Recognition of PilT by a nanobody

A tryptophan on a short helix, flanked by leucines and a glutamate, marked the binding site on the bacterial twitching motility protein PilT. Beside it ran a strand and loop bearing both charged and hydrophobic side chains.

Target sequence: MRLLVDSHVLLWWLEGGPGLSPAAFEAMADGANELFLSAASVWELSIKQSVGKLRVDVDLRAHAGEQGFTELPVTGAHASVVRDLPFHHKDPFDRMLVAQARVEGLTLVTADPALRAYDVAILPATG

Starting nanobody: QVQLQESGGGLEQAGDSLRLSCAASGLPRGAYFMGWFRQAPGKEREFVAYISWSGGSTYYTNSVKGRFTISRDNAKNTVYLQMNSLKPEDTAVYYCARSFFVLEDDGGWDRAYWGQGTQVTVSS

Predicted complex (target, then binder):
């Protein structure tokens, strides 16, 4: 599988996995699977850090790279797909992840049940 | 297997001091926040304090500020809570927690690693 994680899933994984379902943890730990981190999630986390809503005592981007994540850039093709997404979810970062998962053929790893309304492969991160 | 083990709880008189310890084992070394929480009988678990890996960032709930001090010994992978000027309202089970991140001032711990707790009882 080619797994695209959302920002919370990244944080739980870097913690060592206590927040993740067994299925999500096993999929992310499986060396046959590829892990992707979107530049949109890097941007979202950077905003949260800049406004004091997230504290982390490491460079998240560098740490994710050390843990085997491939950074996925946001392209104009990804951005264009967002225009045509049904408005099931209002968060622009999550909508970008849905668009990227469609364009790149990725499985989205998320705990947000609202994202299941989209026509993308979902691996539930919890429960 | 990740384990957090609290110790140092006990029965104290109001005005006394007590030091709690939390030792971590089976956890990867790294830059983690360590925190203390407490739960009094019939109440929800509440935040007490956290400390960053470097020890340069600490945060305390208002009711303990100036009385409690959080510290850490990274070589022993241990965090401490020095509790001075104890009050009966400090009576609770004290829990240690470890998290890679903190949300807002004191949030984001619900999916962290947690200890089993140590009882602190403060009598008048």
């Amino acid at each position: 599988m080619r797994l695209l994680v959302d920002s919370h899933v990244l944080l739980w994984w870097l913690e060592g996995g206590p927040g993740l379902s067994p299925a999500a943890f096993e999929a992310m730990a499986d060396g046959a699977n590829e892990l992707f981190l979107s530049a949109a999630s890097v941007w979202e986390l950077s905003i949260k850090q800049s406004v004091g809503k997230l504290r982390v005592d490491v460079d998240l981007r560098a740490h994710a790279g050390e843990q085997g994540f491939t950074e996925l850039p946001v392209t104009g093709a990804h951005a264009s797909v967002v225009r045509d997404l049904p408005f099931h979810h209002k968060d622009p970062f999550d909508r970008m992840l849905v668009a990227q998962a469609r364009v790149e053929g990725l499985t989205l790893v998320t705990a947000d049940p609202a994202l299941r309304a989209y026509d993308v492969a979902i691996l539930p991160a919890t429960g | 297997q990740v384990q957090l083990q609290e110790s140092g709880g006990g029965l104290e008189q109001a005005g006394d001091s007590l030091r709690l310890s939390c030792a971590a084992s089976g956890l990867p070394r790294g830059a983690y926040f360590m925190g203390w929480f407490r739960q009094a009988p019939g109440k929800e678990r509440e935040f007490v304090a956290y400390i960053s890996w470097s020890g340069g960032s600490t945060y305390y709930t208002n009711s303990v500020k100036g009385r409690f001090t959080i510290s850490r010994d990274n070589a022993k992978n241990t965090v401490y809570l020095q509790m001075n000027s104890l009050k009966p309202e400090d009576t609770a089970v004290y829990y240690c927690a470890r998290s890679f991140f903190v949300l807002e001032d004191d949030g984001g711990w619900d999916r962290a690693y947690w200890g089993q707790g140590t009882q602190v009882t403060v009598s008048s």

Every structure and effect described here was computed, not measured. Numbering is sequential along each chain, not by an antibody scheme. Each mutant was compared with the parent sequence, the best design up to that point. Residues belong to the nanobody unless assigned to the target.

1. Three CDR3 swaps came together: Phe101 to Glu, Val102 to His and Arg111 to Leu. Phe101 had rested on target Leu11, Trp12 and Leu54, Val102 had paired backbones with target Arg55, and Arg111 had touched target Trp12, Gly19 and Thr126. The predicted effect on binding was strongly negative. No reliable pose emerged; a charge facing a hydrophobic patch was one plausible cause.

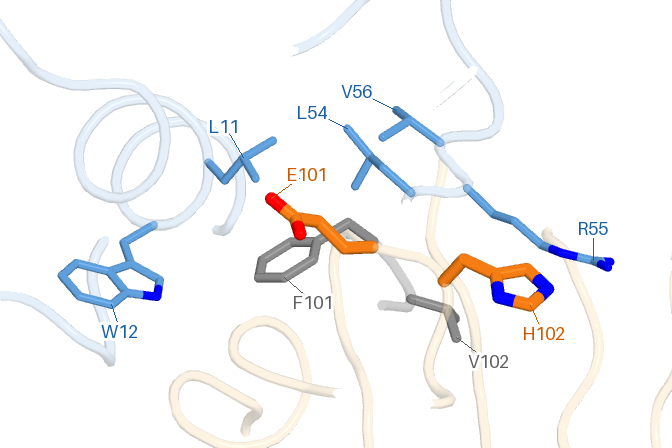
Phe101 to Glu and Val102 to His, overlaid on the parent's pose near target Trp12, Leu54 and Arg55, with old side chains gray, new ones orange and target residues blue. Each close-up shows one of several predicted models, with close polar atoms joined by dashes; some don't hold up in repeat predictions, and the text doesn't count them.

2. Phe101 to Gly, made alone, removed the ring lying against target Leu11, Trp12 and Leu54. The predicted outcome was a large loss of affinity. The complex could not be modelled with confidence, suggesting that this patch needed a side chain to cover it.

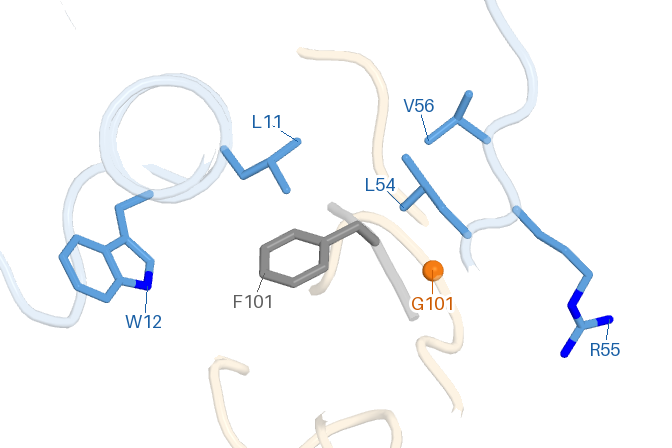
Phe101 to Gly near target Leu11, Trp12 and Leu54.

3. Consider Ser57 to Ile, Phe100 to Val and Val102 to Asn. Ser57 in CDR2 had grazed target Arg55, Val102 had bonded to that residue's backbone, and Phe100 had filled a hollow including target Leu14, Val56 and Val58. The combination tended to worsen predicted binding. Its placement was uncertain, though short, branched valine may have filled the hollow poorly.

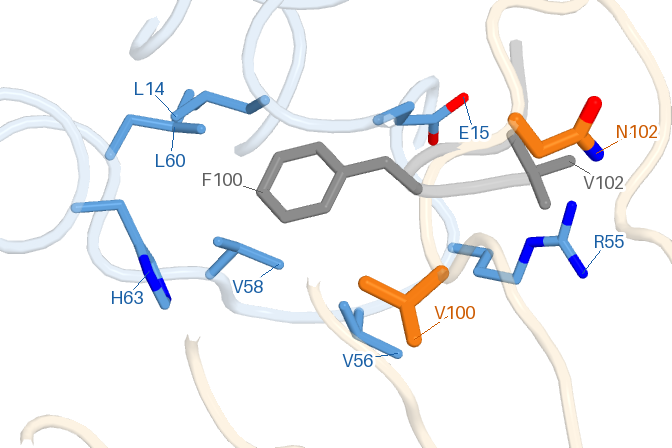
Phe100 to Val and Val102 to Asn near target Leu14, Arg55 and Val58.

4. Trp53 to Leu altered a CDR2 residue that had made a backbone hydrogen bond with target Asp57. The predicted effect was positive, and this mutant became the parent sequence. Leu53 made no lasting contact, but Ser52 gained a hydrogen bond to target Asp57. Shedding the bulky indole perhaps let the loop settle closer.

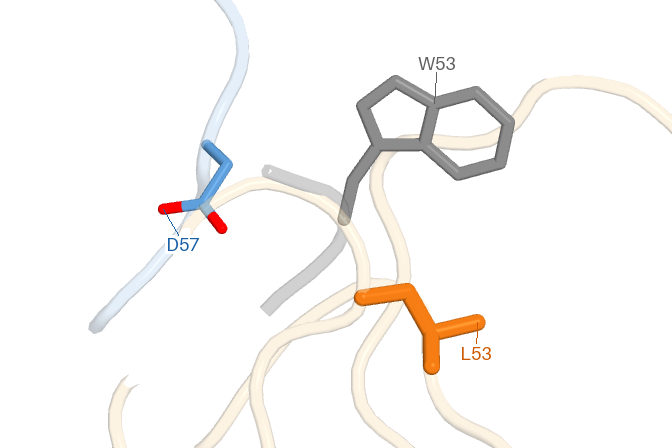
Trp53 to Leu near target Asp57.

5. Ser57 to Tyr, Phe100 to Asn and Phe101 to Lys replaced a serine at the fringe of target Arg55 and the rings covering target Leu14 and Trp12. A large loss of affinity was predicted. No convincing pose remained, probably because polar groups now faced the site's hydrophobic core.

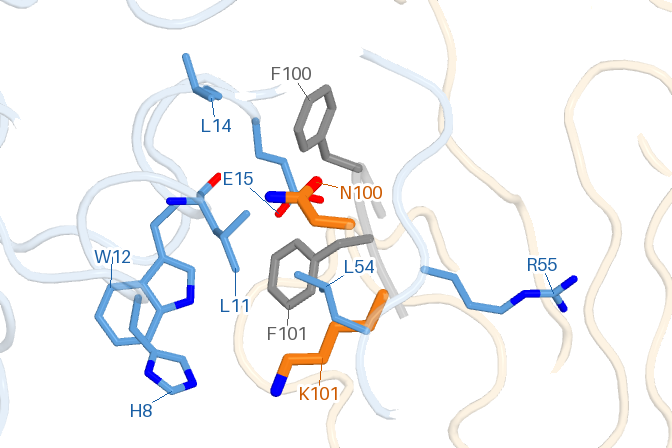
Phe100 to Asn and Phe101 to Lys, overlaid on the parent's pose near target Leu11, Trp12 and Leu14.

6. Consider Phe101 to His, which put a different ring where phenylalanine had met target Leu11, Trp12 and Leu54. It sharply worsened predicted binding and left the docking unresolved. Aromaticity alone seemed insufficient, imidazole being smaller and more polar than a phenyl ring.

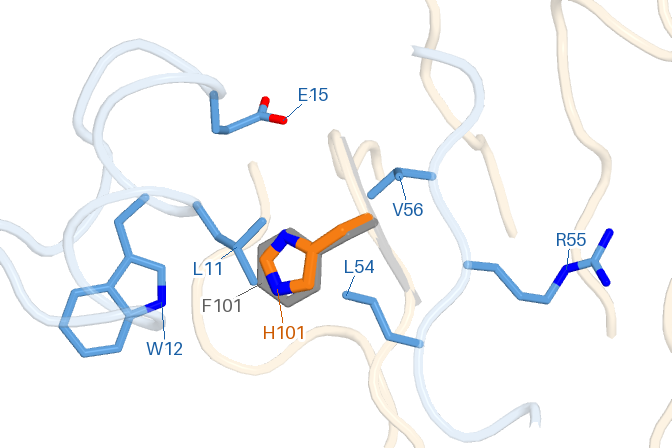
Phe101 to His near target Leu11, Trp12 and Leu54.

7. Phe101 to Tyr was paired with Glu104 to Asp. The phenylalanine had covered the patch around target Trp12, while the glutamate had leaned on target Lys53 and bonded to its backbone. The computed effect on binding was positive, and both swaps were kept. Tyr101 still packed on target Leu11 and Leu54 and now hydrogen-bonded to Trp12, while Asp104 retained the backbone bond. A large ring with a polar tip plausibly suited the patch, although either swap could have helped.

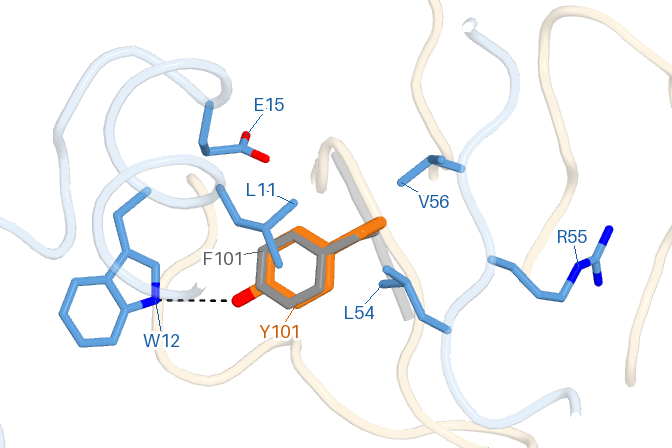
Phe101 to Tyr near target Leu11, Trp12 and Leu54.

8. Arg98 to Glu and Tyr101 to Val removed a salt bridge with target Glu15 and the ring bonded to target Trp12. The predicted outcome was a steep fall in affinity, with no trustworthy pose. Repulsion between glutamates, an underfilled patch or both could have been responsible.

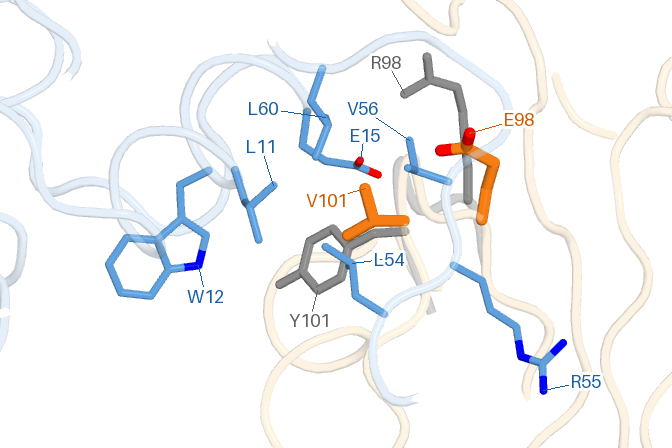
Arg98 to Glu and Tyr101 to Val near target Trp12, Glu15 and Leu54.

9. Consider Tyr50 to Ser and Gly55 to Val in CDR2. Tyr50 had hydrogen-bonded to target Arg55, whereas Gly55 had made no stable contact. The pair tended to weaken modelled binding. Ser50 only brushed target Arg55, Val55 skimmed target Asp57, and Tyr101 lost its bond to target Trp12. Serine was probably too short to stand in for tyrosine.

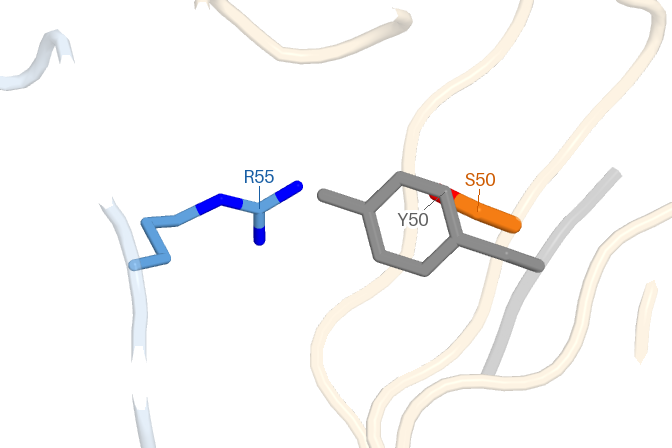
Tyr50 to Ser near target Arg55.

10. Tyr113 to Asn replaced a CDR3 ring that had lain on target Glu15 and Pro18. The predicted effect was negative. Asn113 scarcely reached target Glu15, and hydrogen bonds from Ser57, Tyr101 and Arg111 disappeared. The ring's packing against proline may have steadied the wider interface.

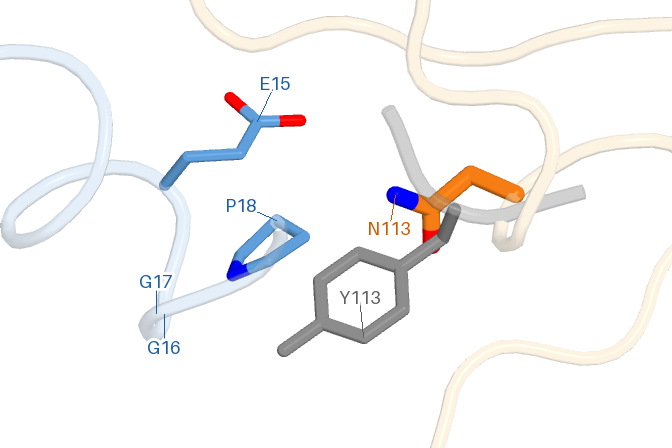
Tyr113 to Asn near target Glu15 and Pro18.

11. Ser99 to Ala and Tyr113 to Arg changed a serine lightly touching target Glu15 and the same ring on target Pro18. The predicted outcome was a loss of affinity. Neither new residue held a contact, and Tyr101 traded its bond with target Trp12 for one with Glu15. A flexible cation apparently made a poor substitute for a flat ring, even near an acid.

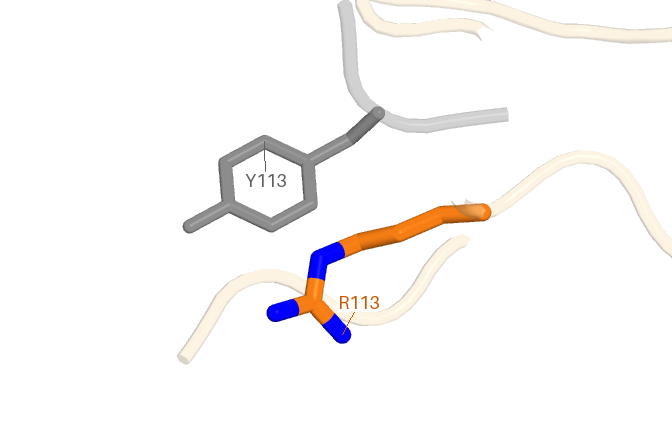
Tyr113 to Arg, with the parent overlaid on the mutant's pose and no target residue near enough to draw.

12. Consider Tyr101 to Met and Arg111 to His. Both old residues had engaged target Trp12, and Arg111 had also bonded to the backbone of target Gly19. Predicted binding worsened greatly, and no dependable pose was found. Methionine may have lacked the needed flat face, or histidine the reach.

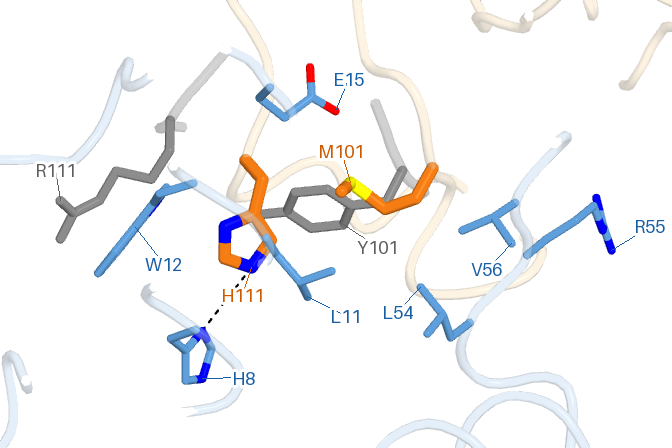
Tyr101 to Met and Arg111 to His near target Leu11, Trp12 and Leu54.

13. Phe100 to Asp, made alone, replaced the ring among target Leu14, Glu15, Val56, Val58, Leu60 and His63. The computed effect on binding was strongly negative. The nanobody could not be placed reliably, presumably because burying a carboxylate among hydrophobic residues, next to a glutamate, was costly.

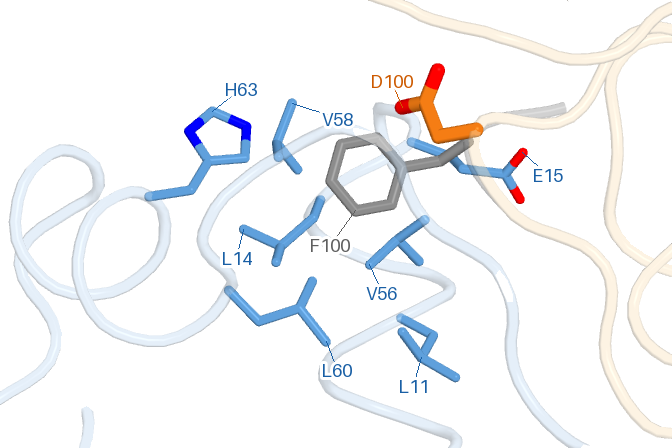
Phe100 to Asp near target Leu14, Glu15 and Val58.

14. Ser54 to Thr and Val102 to Ser altered residues that had hydrogen-bonded to target Asp57 and the backbone of target Arg55, respectively. A large loss of affinity was predicted, with no credible pose. The contacts did not explain this, since both bonds remained chemically possible. Valine's preference for an extended backbone may have mattered.

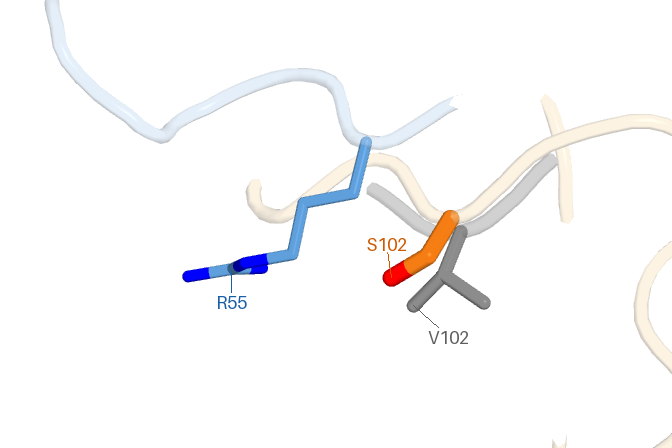
Val102 to Ser near target Arg55.

15. Consider Ser57 to Asn and Tyr113 to Phe. In this parent, Ser57 had hydrogen-bonded to target Arg55, and Tyr113 had covered target Glu15 and Pro18. The pair tended to worsen predicted binding. Phe113 kept only the proline contact, Asn57 fell away, and Ser52 lost its bond to target Asp57. Either missing hydroxyl could have contributed.

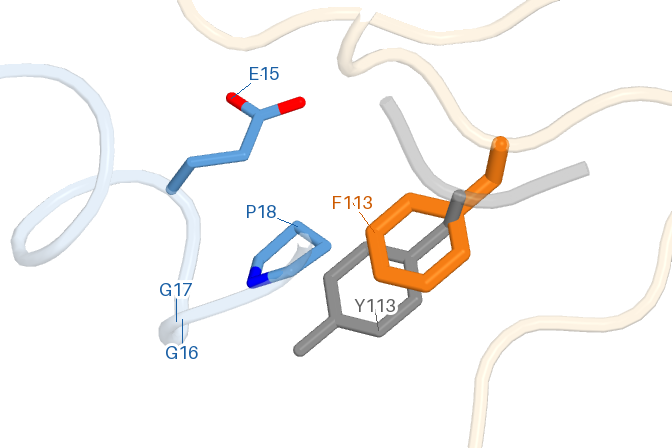
Tyr113 to Phe near target Glu15 and Pro18.

16. Ser52 to Leu accompanied two reversions, Tyr101 to Phe and Asp104 to Glu. The old residues had hydrogen-bonded to target Asp57, Trp12 and the Lys53 backbone, respectively. The predicted effect was negative. Phe101 and Glu104 resumed their earlier contacts, and Leu52 merely packed against target Asp57. Giving up hydrogen bonds for packing was the likely cost.

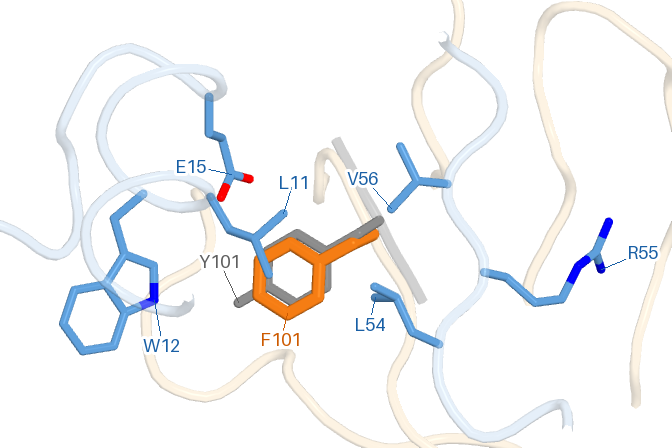
Tyr101 to Phe near target Leu11, Trp12 and Leu54.

17. Phe100 to Tyr and Val102 to Lys changed the ring beside target Leu14 and the residue paired with target Arg55. The predicted outcome was a severe loss of affinity, and the pose was left in doubt. The hollow may have had no room for a hydroxyl, or lysine may have been repelled by the arginine.

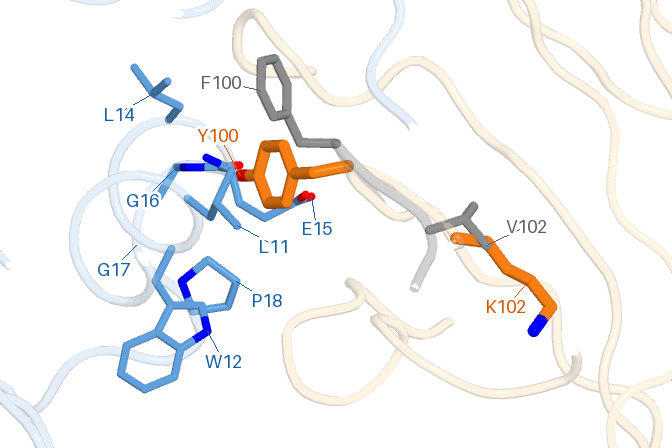
Phe100 to Tyr and Val102 to Lys, overlaid on the parent's pose near target Leu11, Leu14 and Glu15.

18. Consider Ala31 to Arg, Phe33 to Tyr and Phe100 to Leu. In CDR1, Ala31 had touched target Asp57 and Phe33 had spanned target Arg55 to Asp57; Phe100 had filled the hollow. The combination improved predicted binding and was kept. Arg31 packed on target Asp57 and Val58, and Tyr33 hydrogen-bonded to that aspartate. Leu100 touched less of the hollow but held target Leu14, Val58 and its backbone bond to Glu15. Ser99 gained a bond to target Glu15, and Tyr59 replaced Ser57 on target Arg55. The richer polar network probably helped, though no swap was isolated.

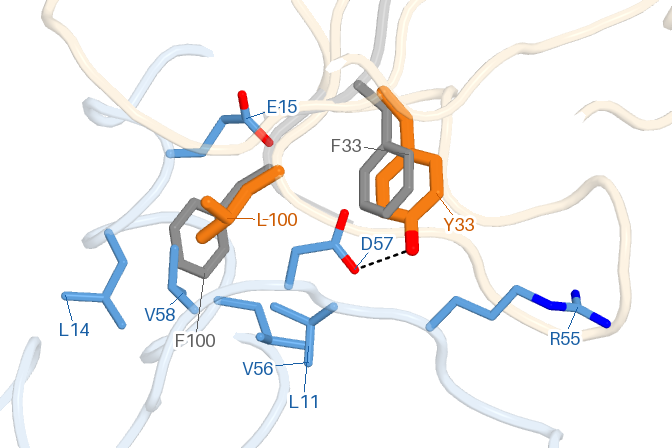
Phe100 to Leu and Phe33 to Tyr near target Leu14, Asp57 and Val58.

This mutant was the best overall, carrying Arg31, Tyr33, Leu53, Leu100, Tyr101 and Asp104. Its predicted binding far exceeded that of the starting nanobody, although the modelled interface was only moderately confident.

Final sequence: QVQLQESGGGLEQAGDSLRLSCAASGLPRGRYYMGWFRQAPGKEREFVAYISLSGGSTYYTNSVKGRFTISRDNAKNTVYLQMNSLKPEDTAVYYCARSLYVLDDDGGWDRAYWGQGTQVTVSS

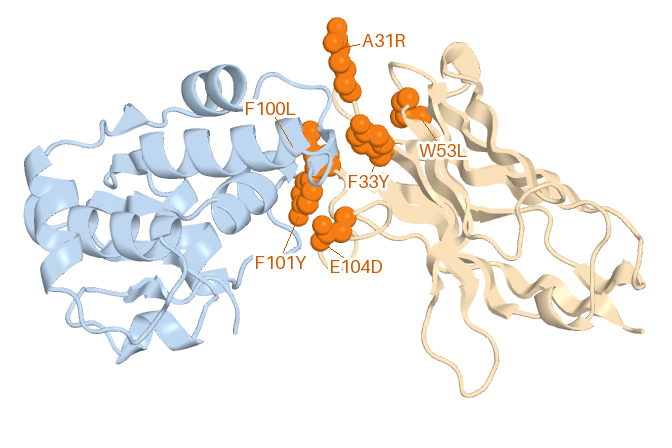
The final complex, with the target pale blue, the nanobody pale orange and side chains that differ from the start as orange spheres.

The predictions favored a hydrophobic CDR3 core surrounded by hydrogen bonds. Position 100 called for leucine or phenylalanine against target Leu14 and Val58, and position 101 for a six-membered aromatic ring, tyrosine in the best design, against target Leu11, Trp12 and Leu54. Val102 and Asp104 paired backbones with target Arg55 and Lys53. Around this core, the models favored Tyr113 on target Pro18, Arg111 on target Trp12, Arg98 opposite target Glu15, and hydroxyls directed at target Arg55 (Tyr50, Tyr59) and Asp57 (Tyr33, Ser52, Ser54). At position 53, leucine was preferred to tryptophan.

The clearest things to avoid were an acid at 100, glycine or histidine at 101, and loss of the ring at 113. Replacing Val102, Arg98 or Arg111 also accompanied weaker predicted binding, but always alongside other swaps.